Let's begin with a tryptophan. It sits on a helical stretch of our target, a bacterial NAD(P)-binding domain-containing protein, among phenylalanines and other oily side chains, with lysine-bearing loops nearby.

Here is the target: MNIAIFGATGFSGKDILHEVLAQNHKVTILVRNISAITIQHPNLTILQGNVLNATDVAKALTNQDVVINSLGVGGKGDGKPTTFISDATKIIVEEMEKQKVPRLIAMSNIGAGNSVAFQPKLFTKFILPYFMKWLQVIIDDKNRMEPIIMQSSLQWIILRFPNITDKPAKKTISTSLDGECLKMSITNKDVASFMVKQITDDTFLRQAPSVSN

And here is our starting design, a helical minibinder of 93 residues: SEEEKKRAREKMKQIASSLGDHLMEMAKIPDEKLTGEDYKFIRKMKDRAFDILELMKGIDPNSEEIEELVKEPEKQYEKWKKEAEKFIEEKKQ

A model of the two together, with the target as the first chain:
């Protein structure tokens, strides 16, 4: 299949790119700095551009079947408010609808959307929010991103992950649609494997599960 | 007793708040002051903070043994806190 990946240079995006290429998909990535990509592969097309530029996004979406959106803020973040993810996602969704690219797989976080609304446990209601305040600027941007995707005509899937670690793959995962995340972490390799599985798996079509291990 | 449960729950809230506050302080350190090894340290501290949260998530808040159960996450938190405060202070100099 023809896959476009946004955020391929990020922590999770690199593993997603490797996984998609390993499954023999044709992959297009849009990166600001080509030197950040060291992989050479006959199925990989690298476009230089800015995800906030609609013309650059349009070029990346030409003849694509699926888009994987793994955009995040780089590094540690800086605790300042941001709209980068939601601004980029709006451009991506608008261009996908225009070019009739049907399927979007998007990375989100626990704490976004209805995951706060389903708080049946005392830990989730009374302890976790005191911790999550340091992530709030990112969660706020994801809370802007998710409605943009959900209100689209796309075959979308939103995956809400907790802390993504650099530990070896566990290969087992837990999913939940009721807003509870069973674990507070997931390995980056299991994130990549599960995101790429959504290219053809309709189990979570137009749903937003929490995914952890 | 109910008083023991209230103290243990308040302690867990304080741990969670302190973990978040220290991680926010690390996030605000200018990139110019950070090396590649510093970024690795910050990621490790974030992962360990989530490990402590996982331990607290597994504690039954209504357990009659709750003050004993909180001792392990509290022990890991105190070690974590010392390392976090040392790192933050060093980057202020």
């Amino acid at each position: 299949m023809n896959i476009a990946i946004f955020g391929a240079t990020g922590f999770s995006g690199k593993d997603i790119l490797h996984e998609v290429l390993a499954q023999n998909h044709k992959v297009t990535i849009l990166v600001r700095n080509i030197s950040a990509i060291t992989i050479q592969h006959p199925n990989l097309t690298i476009l230089q551009g800015n995800v906030l530029n609609a013309t650059d996004v349009a070029k990346a979406l030409t003849n694509q079947d699926v888009v994987i959106n793994s955009l995040g803020v780089g590094g540690k973040g800086d605790g300042k408010p941001t709209t980068f993810i939601s601004d980029a996602t709006k451009i991506i969704v608008e261009e996908m609808e225009k070019q009739k690219v049907p399927r979007l797989i998007a990375m989100s976080n626990i704490g976004a959307g209805n995951s706060v609304a389903f708080q049946p446990k005392l830990f989730t209601k009374f302890i976790l929010p005191y911790f999550m305040k340091w992530l709030q600027v990112i969660i706020d941007d994801k809370n802007r991103m998710e409605p943009i995707i959900m209100q689209s005509s796309l075959q979308w899937i939103i995956l809400r992950f907790p802390n993504i670690t650099d530990k070896p793959a566990k290969k087992t995962i837990s999913t939940s649609l009721d807003g509870e995340c069973l674990k507070m972490s997931i390995t980056n390799k299991d994130v990549a494997s599960f995101m790429v599985k959504q290219i053809t798996d309709d189990t979570f079509l137009r749903q937003a599960p929490s995914v952890s291990n | 007793s109910e008083e023991e449960k209230k103290r243990a729950r308040e302690k867990m809230k304080q741990i969670a708040s302190s973990l978040g506050d220290h991680l926010m302080e690390m996030a605000k350190i200018p990139d110019e002051k950070l090396t590649g090894e510093d970024y690795k340290f910050i990621r490790k501290m974030k992962d360990r903070a989530f490990d402590i949260l996982e331990l607290m998530k597994g504690i039954d808040p209504n357990s009659e043994e709750i003050e004993e159960l909180v001792k392990e996450p509290e022990k890991q938190y105190e070690k974590w806190k010392k390392e976090a405060e040392k790192f933050i202070e060093e980057k202020k100099q």

The tryptophan is the target's Trp134. The binder's first two helices meet it and its neighbor Phe131, and the second continues past the target's Asn163 to Met184. Every structure and binding effect here is a computed estimate that experiments would have to confirm. Mutations are always in the binder, and each variant is made from the best design so far, the parent sequence.

We start with K46L/E54D, in the second helix. Lys46 lies against the target's Trp134 and hydrogen-bonds to Asn163, while Glu54 pairs with its Lys183 and bonds to the Met184 backbone. Once these mutations are made, the predicted interaction is badly undermined. No reliable bound structure emerges. Leucine cannot make lysine's hydrogen bond, which may matter, but we cannot separate the two changes here.

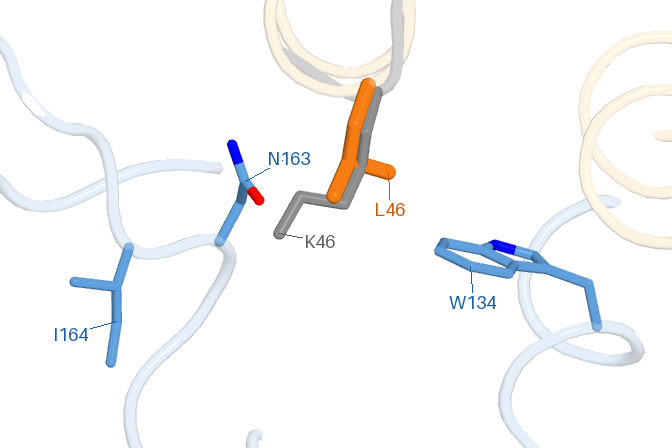
K46L overlaid on the parent's pose near Trp134 and Asn163, with the old side chain gray, the new one orange and target residues blue. The close-ups each come from a single predicted structure, whose polar contacts are dashed; the text counts only contacts that most of the models share.

Now take F50Y/L53M. Phe50 sits among the target's Phe131, Trp134, Asn163 and Met184, and Leu53 meets Phe123 and Phe131. In the model, this pair favors binding, and it becomes the parent sequence. Tyr50 keeps the same neighbors, while Met53 also reaches the target's Leu128 and Met184. Flexible methionine may fill this oily patch better, though tyrosine could share the credit.

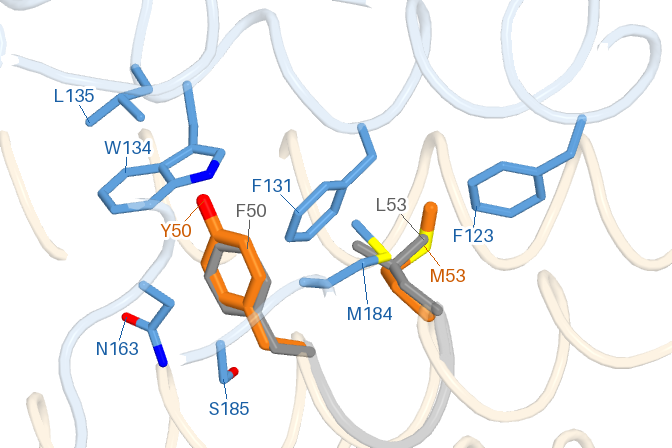
F50Y/L53M with the target's Phe123, Phe131, Trp134 and Met184.

K13E reverses a charge in the first helix, where Lys13 rests on the target's Tyr130. What it does to predicted binding is reduce it. Glu13 touches both Tyr130 and Phe126, but the binder's Ser17 loses a backbone hydrogen bond to the target's Lys133. Perhaps a carboxylate suits these aromatic rings less well than lysine does.

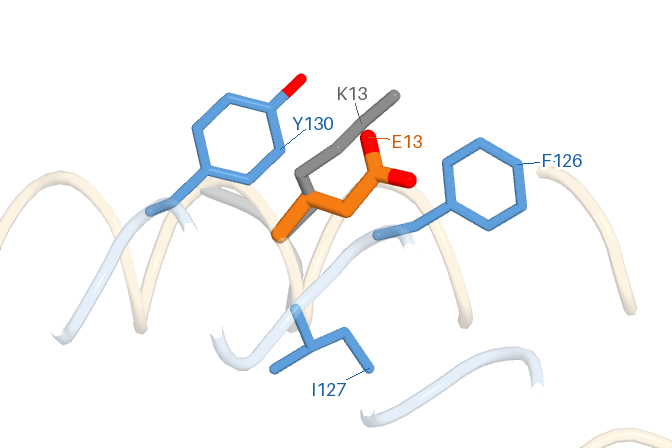
K13E beside the target's Phe126, Ile127 and Tyr130.

In A27I/L69K, Ala27 ends the first helix with backbone bonds to the target's Lys76 and Gly79; Leu69, in the third helix, has no lasting target contact. The verdict is improved predicted affinity, so this is our new parent. Ile27 keeps the Lys76 bond and nestles against Lys76, Gly79 and Trp134, although a few contacts elsewhere fade. Filling that space is the likelier explanation, but Lys69, still away from the target, could act indirectly.

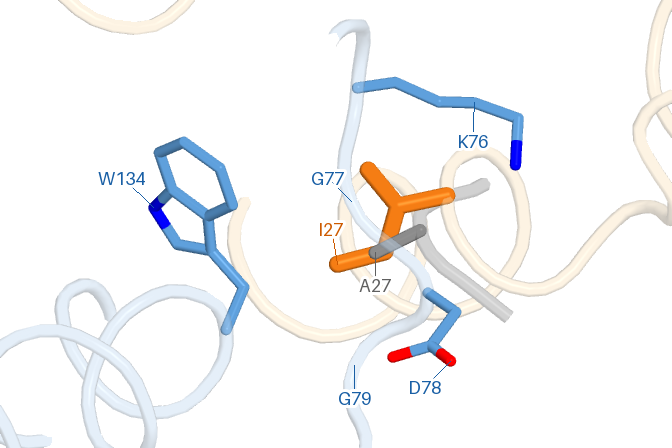
A27I between the target's Lys76–Gly79 loop and Trp134.

Next comes R43K/K57E, in the second helix. Arg43 touches the target's Phe11; Lys57 lies along Phe118, Phe123 and Met184 and bonds to the Leu182 backbone. With both in place, the modelled interaction is much weaker. Lys43 keeps Phe11 and adds a bond to the Ile164 backbone, but Glu57 gives up the old partners for Lys121. That points to position 57, since glutamate cannot donate lysine's hydrogen bond.

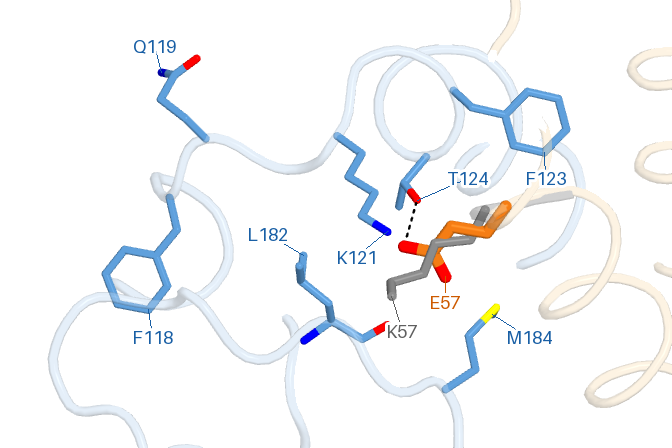
K57E among the target's Phe118, Lys121, Phe123, Leu182 and Met184.

M26H/E54Q changes Met26, which only grazes the target's Lys76, and Glu54, the partner of its Lys183 and Met184. The combination is predicted to disfavor binding strongly, and no dependable complex forms in the model. Removing a negative charge beside Lys183 is a plausible cause, though histidine may contribute.

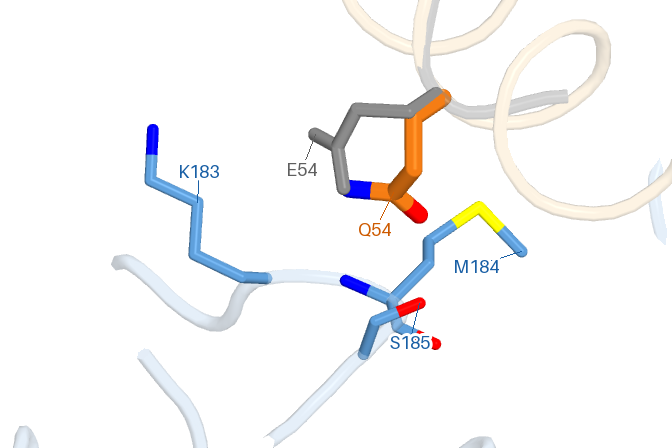
E54Q overlaid on the parent's pose beside the target's Lys183, Met184 and Ser185.

Y50E/K57R replaces the ring next to the target's Phe131 and Trp134, along with the lysine that reaches Leu182. This variant sharply reduces computed binding, leaving no trustworthy structure to inspect. A charge in that largely oily pocket is probably costly; arginine's own effect is unknown.

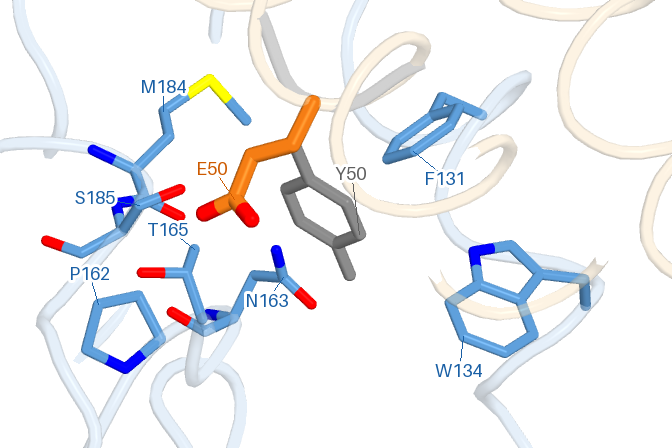
Y50E overlaid on the parent's pose among the target's Phe131, Trp134, Asn163 and Met184.

Back in the first helix, A16M enlarges an alanine facing the target's Ile127 and Phe131. The verdict: predicted affinity is greatly diminished. Met16 touches the same residues, but the binder's Ile27, Lys57 and Pro61 each lose a contact. The extra bulk seems to shift the whole binder.

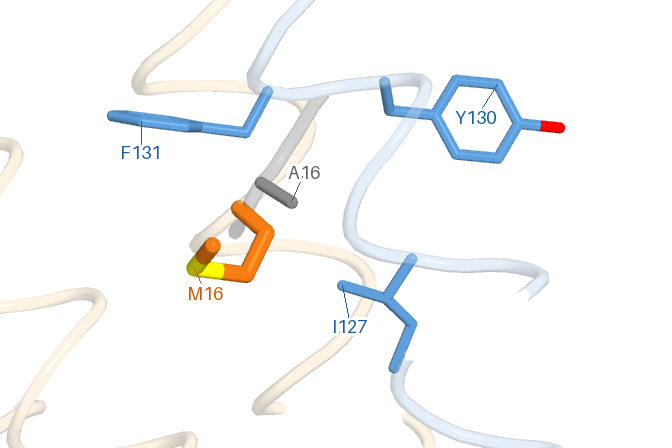
A16M facing the target's Ile127, Tyr130 and Phe131.

Its neighbor Ser17 touches the target's Tyr130 and hydrogen-bonds to Lys133. Once S17A is made, the predicted interaction is about the same, and we keep the parent. Ala17 retains Tyr130 without the hydrogen bond, so that bond appears to be worth little, perhaps because water can replace it.

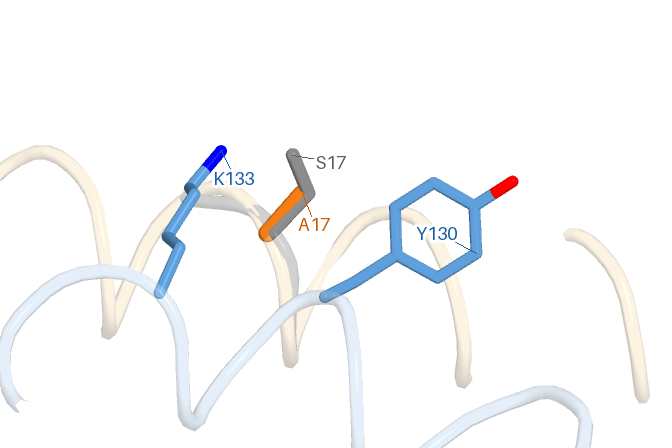
S17A beside the target's Tyr130 and Lys133.

Consider D47S/E54R, which removes two acids. Asp47 bonds to the target's Asn163 and touches Thr165, and Glu54 holds Lys183 and Met184. In the calculation, the pair heavily disfavors binding. Ser47 hardly reaches the target, and Arg54 trades its old partners for a bond to Ser185. Repulsion from Lys183 and the lost Asn163 bond could both be responsible.

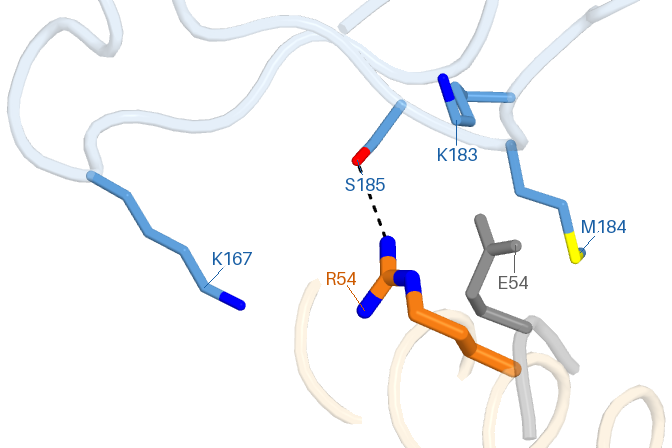
E54R near the target's Lys167, Lys183, Met184 and Ser185.

K57A trims away the side chain that spans the target's Phe118, Phe123, Leu182 and Met184. Its effect on predicted binding is to reduce it. Ala57 merely brushes Lys121 and Thr124, and the binder's Glu54 loses its bond to Met184. So lysine probably supplies both a long nonpolar surface and a polar tip that steadies this end.

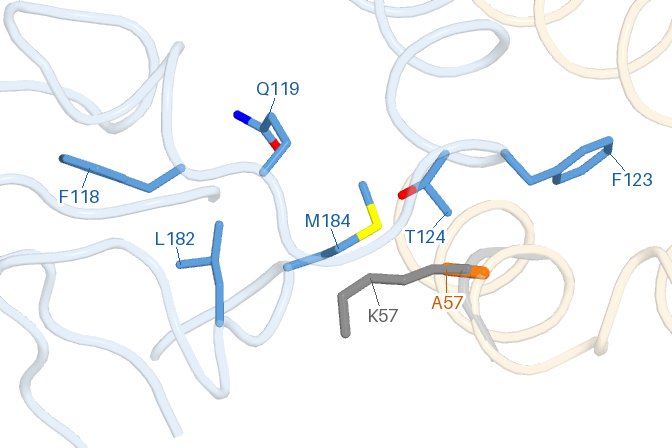
K57A with the target's Phe118, Phe123, Leu182 and Met184.

I27A/Y39K alters two residues that meet the target's Lys76, with Ile27 also touching Gly79 and Trp134. Predicted affinity is far below the parent's, and the model finds no convincing placement. Earlier designs docked with Ala27, so I suspect the lysine now placed beside Lys76, on top of the lost isoleucine packing.

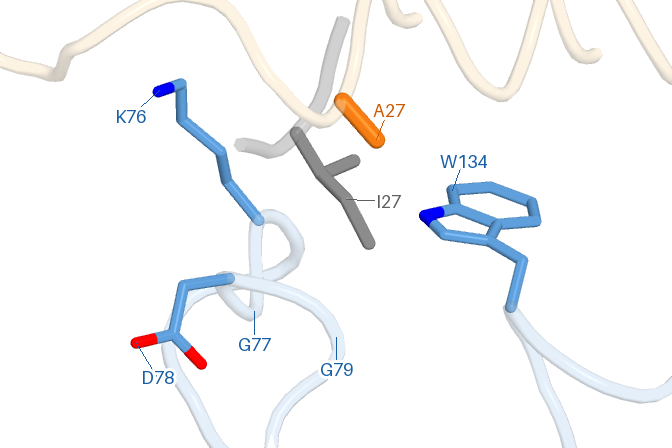
I27A by the target's Lys76, Gly79 and Trp134.

In G20R/Y50F, Gly20 lies just within reach of the target's Tyr130, Phe131, Lys133 and Trp134, and Tyr50 occupies the aromatic pocket. With these mutations, the computed interaction is severely undermined. Phe50 keeps tyrosine's neighbors. Arg20 bonds to the Tyr130 backbone and presses on Phe131 and Trp134, while the binder's Ser17 and Asp21 lose Lys133. Arginine probably crowds this close approach, though it isn't tested alone.

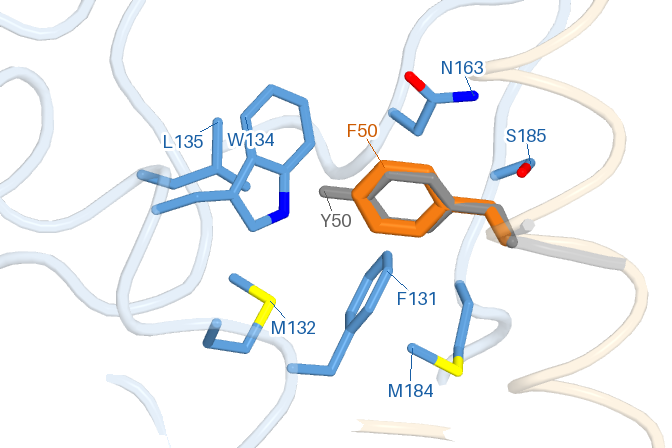
Y50F among the target's Phe131, Trp134, Asn163 and Met184.

Now E54D by itself, shortening the acid that touches the target's Lys183 and bonds to the Met184 backbone. This mutation favors predicted binding and joins the parent sequence. Asp54 keeps those contacts, while the binder's Lys57 exchanges Phe118 and its Leu182 bond for a salt bridge to Glu180 and a bond to the Cys181 backbone. The shorter acid may let this loop settle better. That also casts suspicion on K46L in our first variant, although the parent was different then.

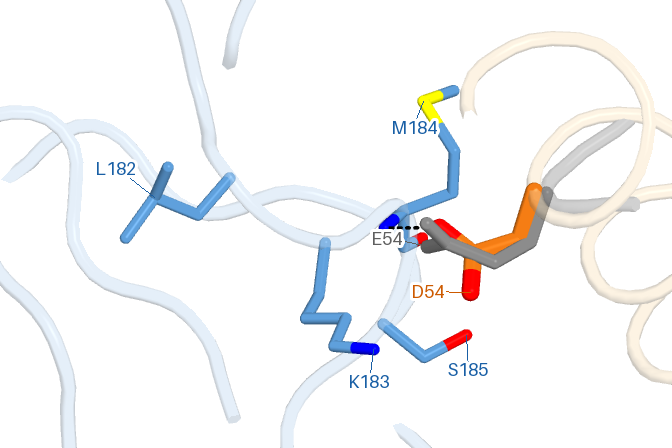
E54D against the target's Leu182, Lys183, Met184 and Ser185.

L19R/D21S changes Leu19, which rests on the target's Phe131, and Asp21, which forms a salt bridge with Lys133. The variant cuts predicted binding drastically, with no credible bound arrangement. Putting a charge against Phe131 or giving up the salt bridge could each explain it.

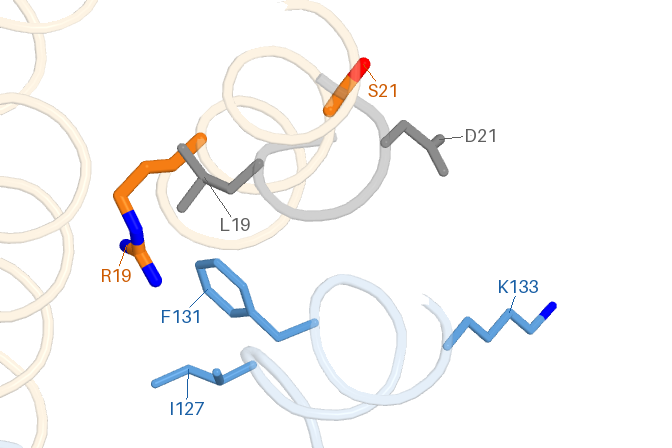
L19R/D21S near the target's Ile127, Phe131 and Lys133.

G20R/A49L enlarges two small residues: Gly20, facing the target's Tyr130 through Trp134, and Ala49, touching Phe131. The verdict is a steep fall in predicted affinity, and the complex cannot be modelled reliably. Both variants with Arg20 fare poorly, which fits a shortage of room, and leucine may add to the crowding.

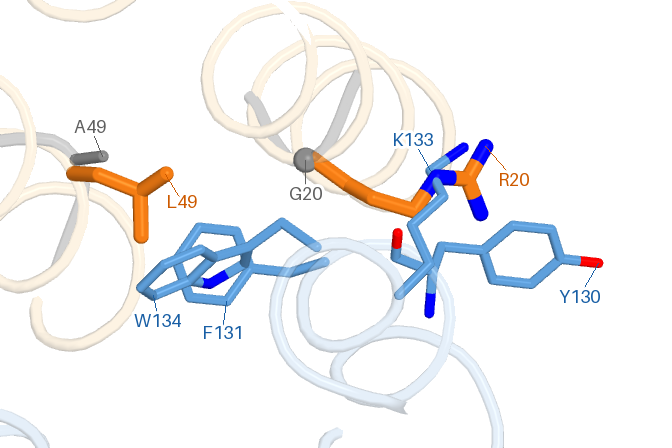
G20R/A49L overlaid on the parent's pose by the target's Tyr130, Phe131, Lys133 and Trp134.

M24F/K46T changes two neighbors of the target's Trp134, with Lys46 also bonding to Asn163. Once they are made, the predicted interaction is much weaker, and no well-defined complex appears. Threonine is probably too short to do lysine's job, and rigid phenylalanine may fit less readily than methionine.

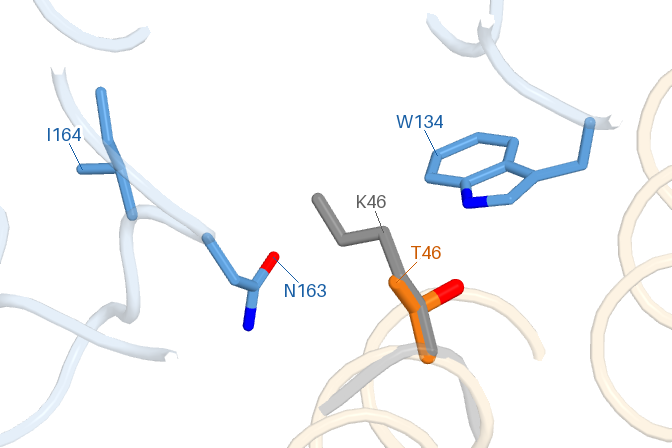
K46T overlaid on the parent's pose near the target's Trp134, Asn163 and Ile164.

The best design, then, carries A27I/F50Y/L53M/E54D/L69K. It is predicted to bind far better than the start, with a confidently modelled interface.

Here is its sequence: SEEEKKRAREKMKQIASSLGDHLMEMIKIPDEKLTGEDYKFIRKMKDRAYDIMDLMKGIDPNSEEIEEKVKEPEKQYEKWKKEAEKFIEEKKQ

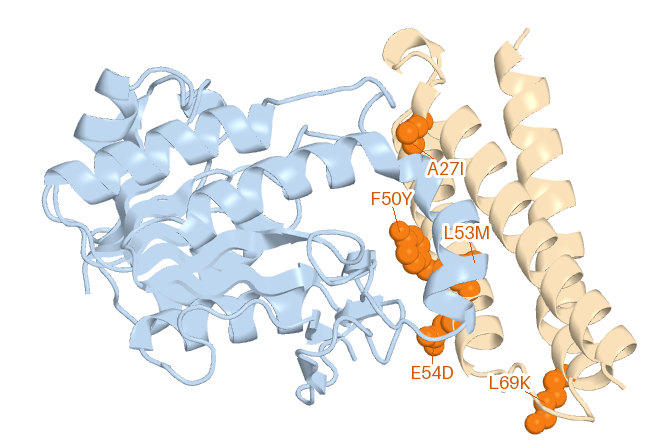
The final complex, with the target pale blue, the binder pale orange and side chains that differ from the start as orange spheres.

So what does this target want? The predictions favor a close nonpolar fit around its Phe123, Phe131 and Trp134, supplied by the binder's Leu19, Leu23, Met24, Ile27, Tyr50 and Met53. They favor small side chains where the helices come close, at 16 and probably at 20 and 49. At 17, serine and alanine serve about equally.

Around that core, they favor a short acid at 54 for the target's Met184 backbone, a long lysine at 57 for its Glu180 loop, and lysine over glutamate at 13. Lys46 and Asp47 at the target's Asn163, Asp21 at Lys133 and Tyr39 at Lys76 also look worth keeping, although they are only ever changed in pairs with other mutations. What the predictions suggest avoiding is charge in the aromatic patch, positive side chains facing the target's lysines, and bulk where the fit is already tight.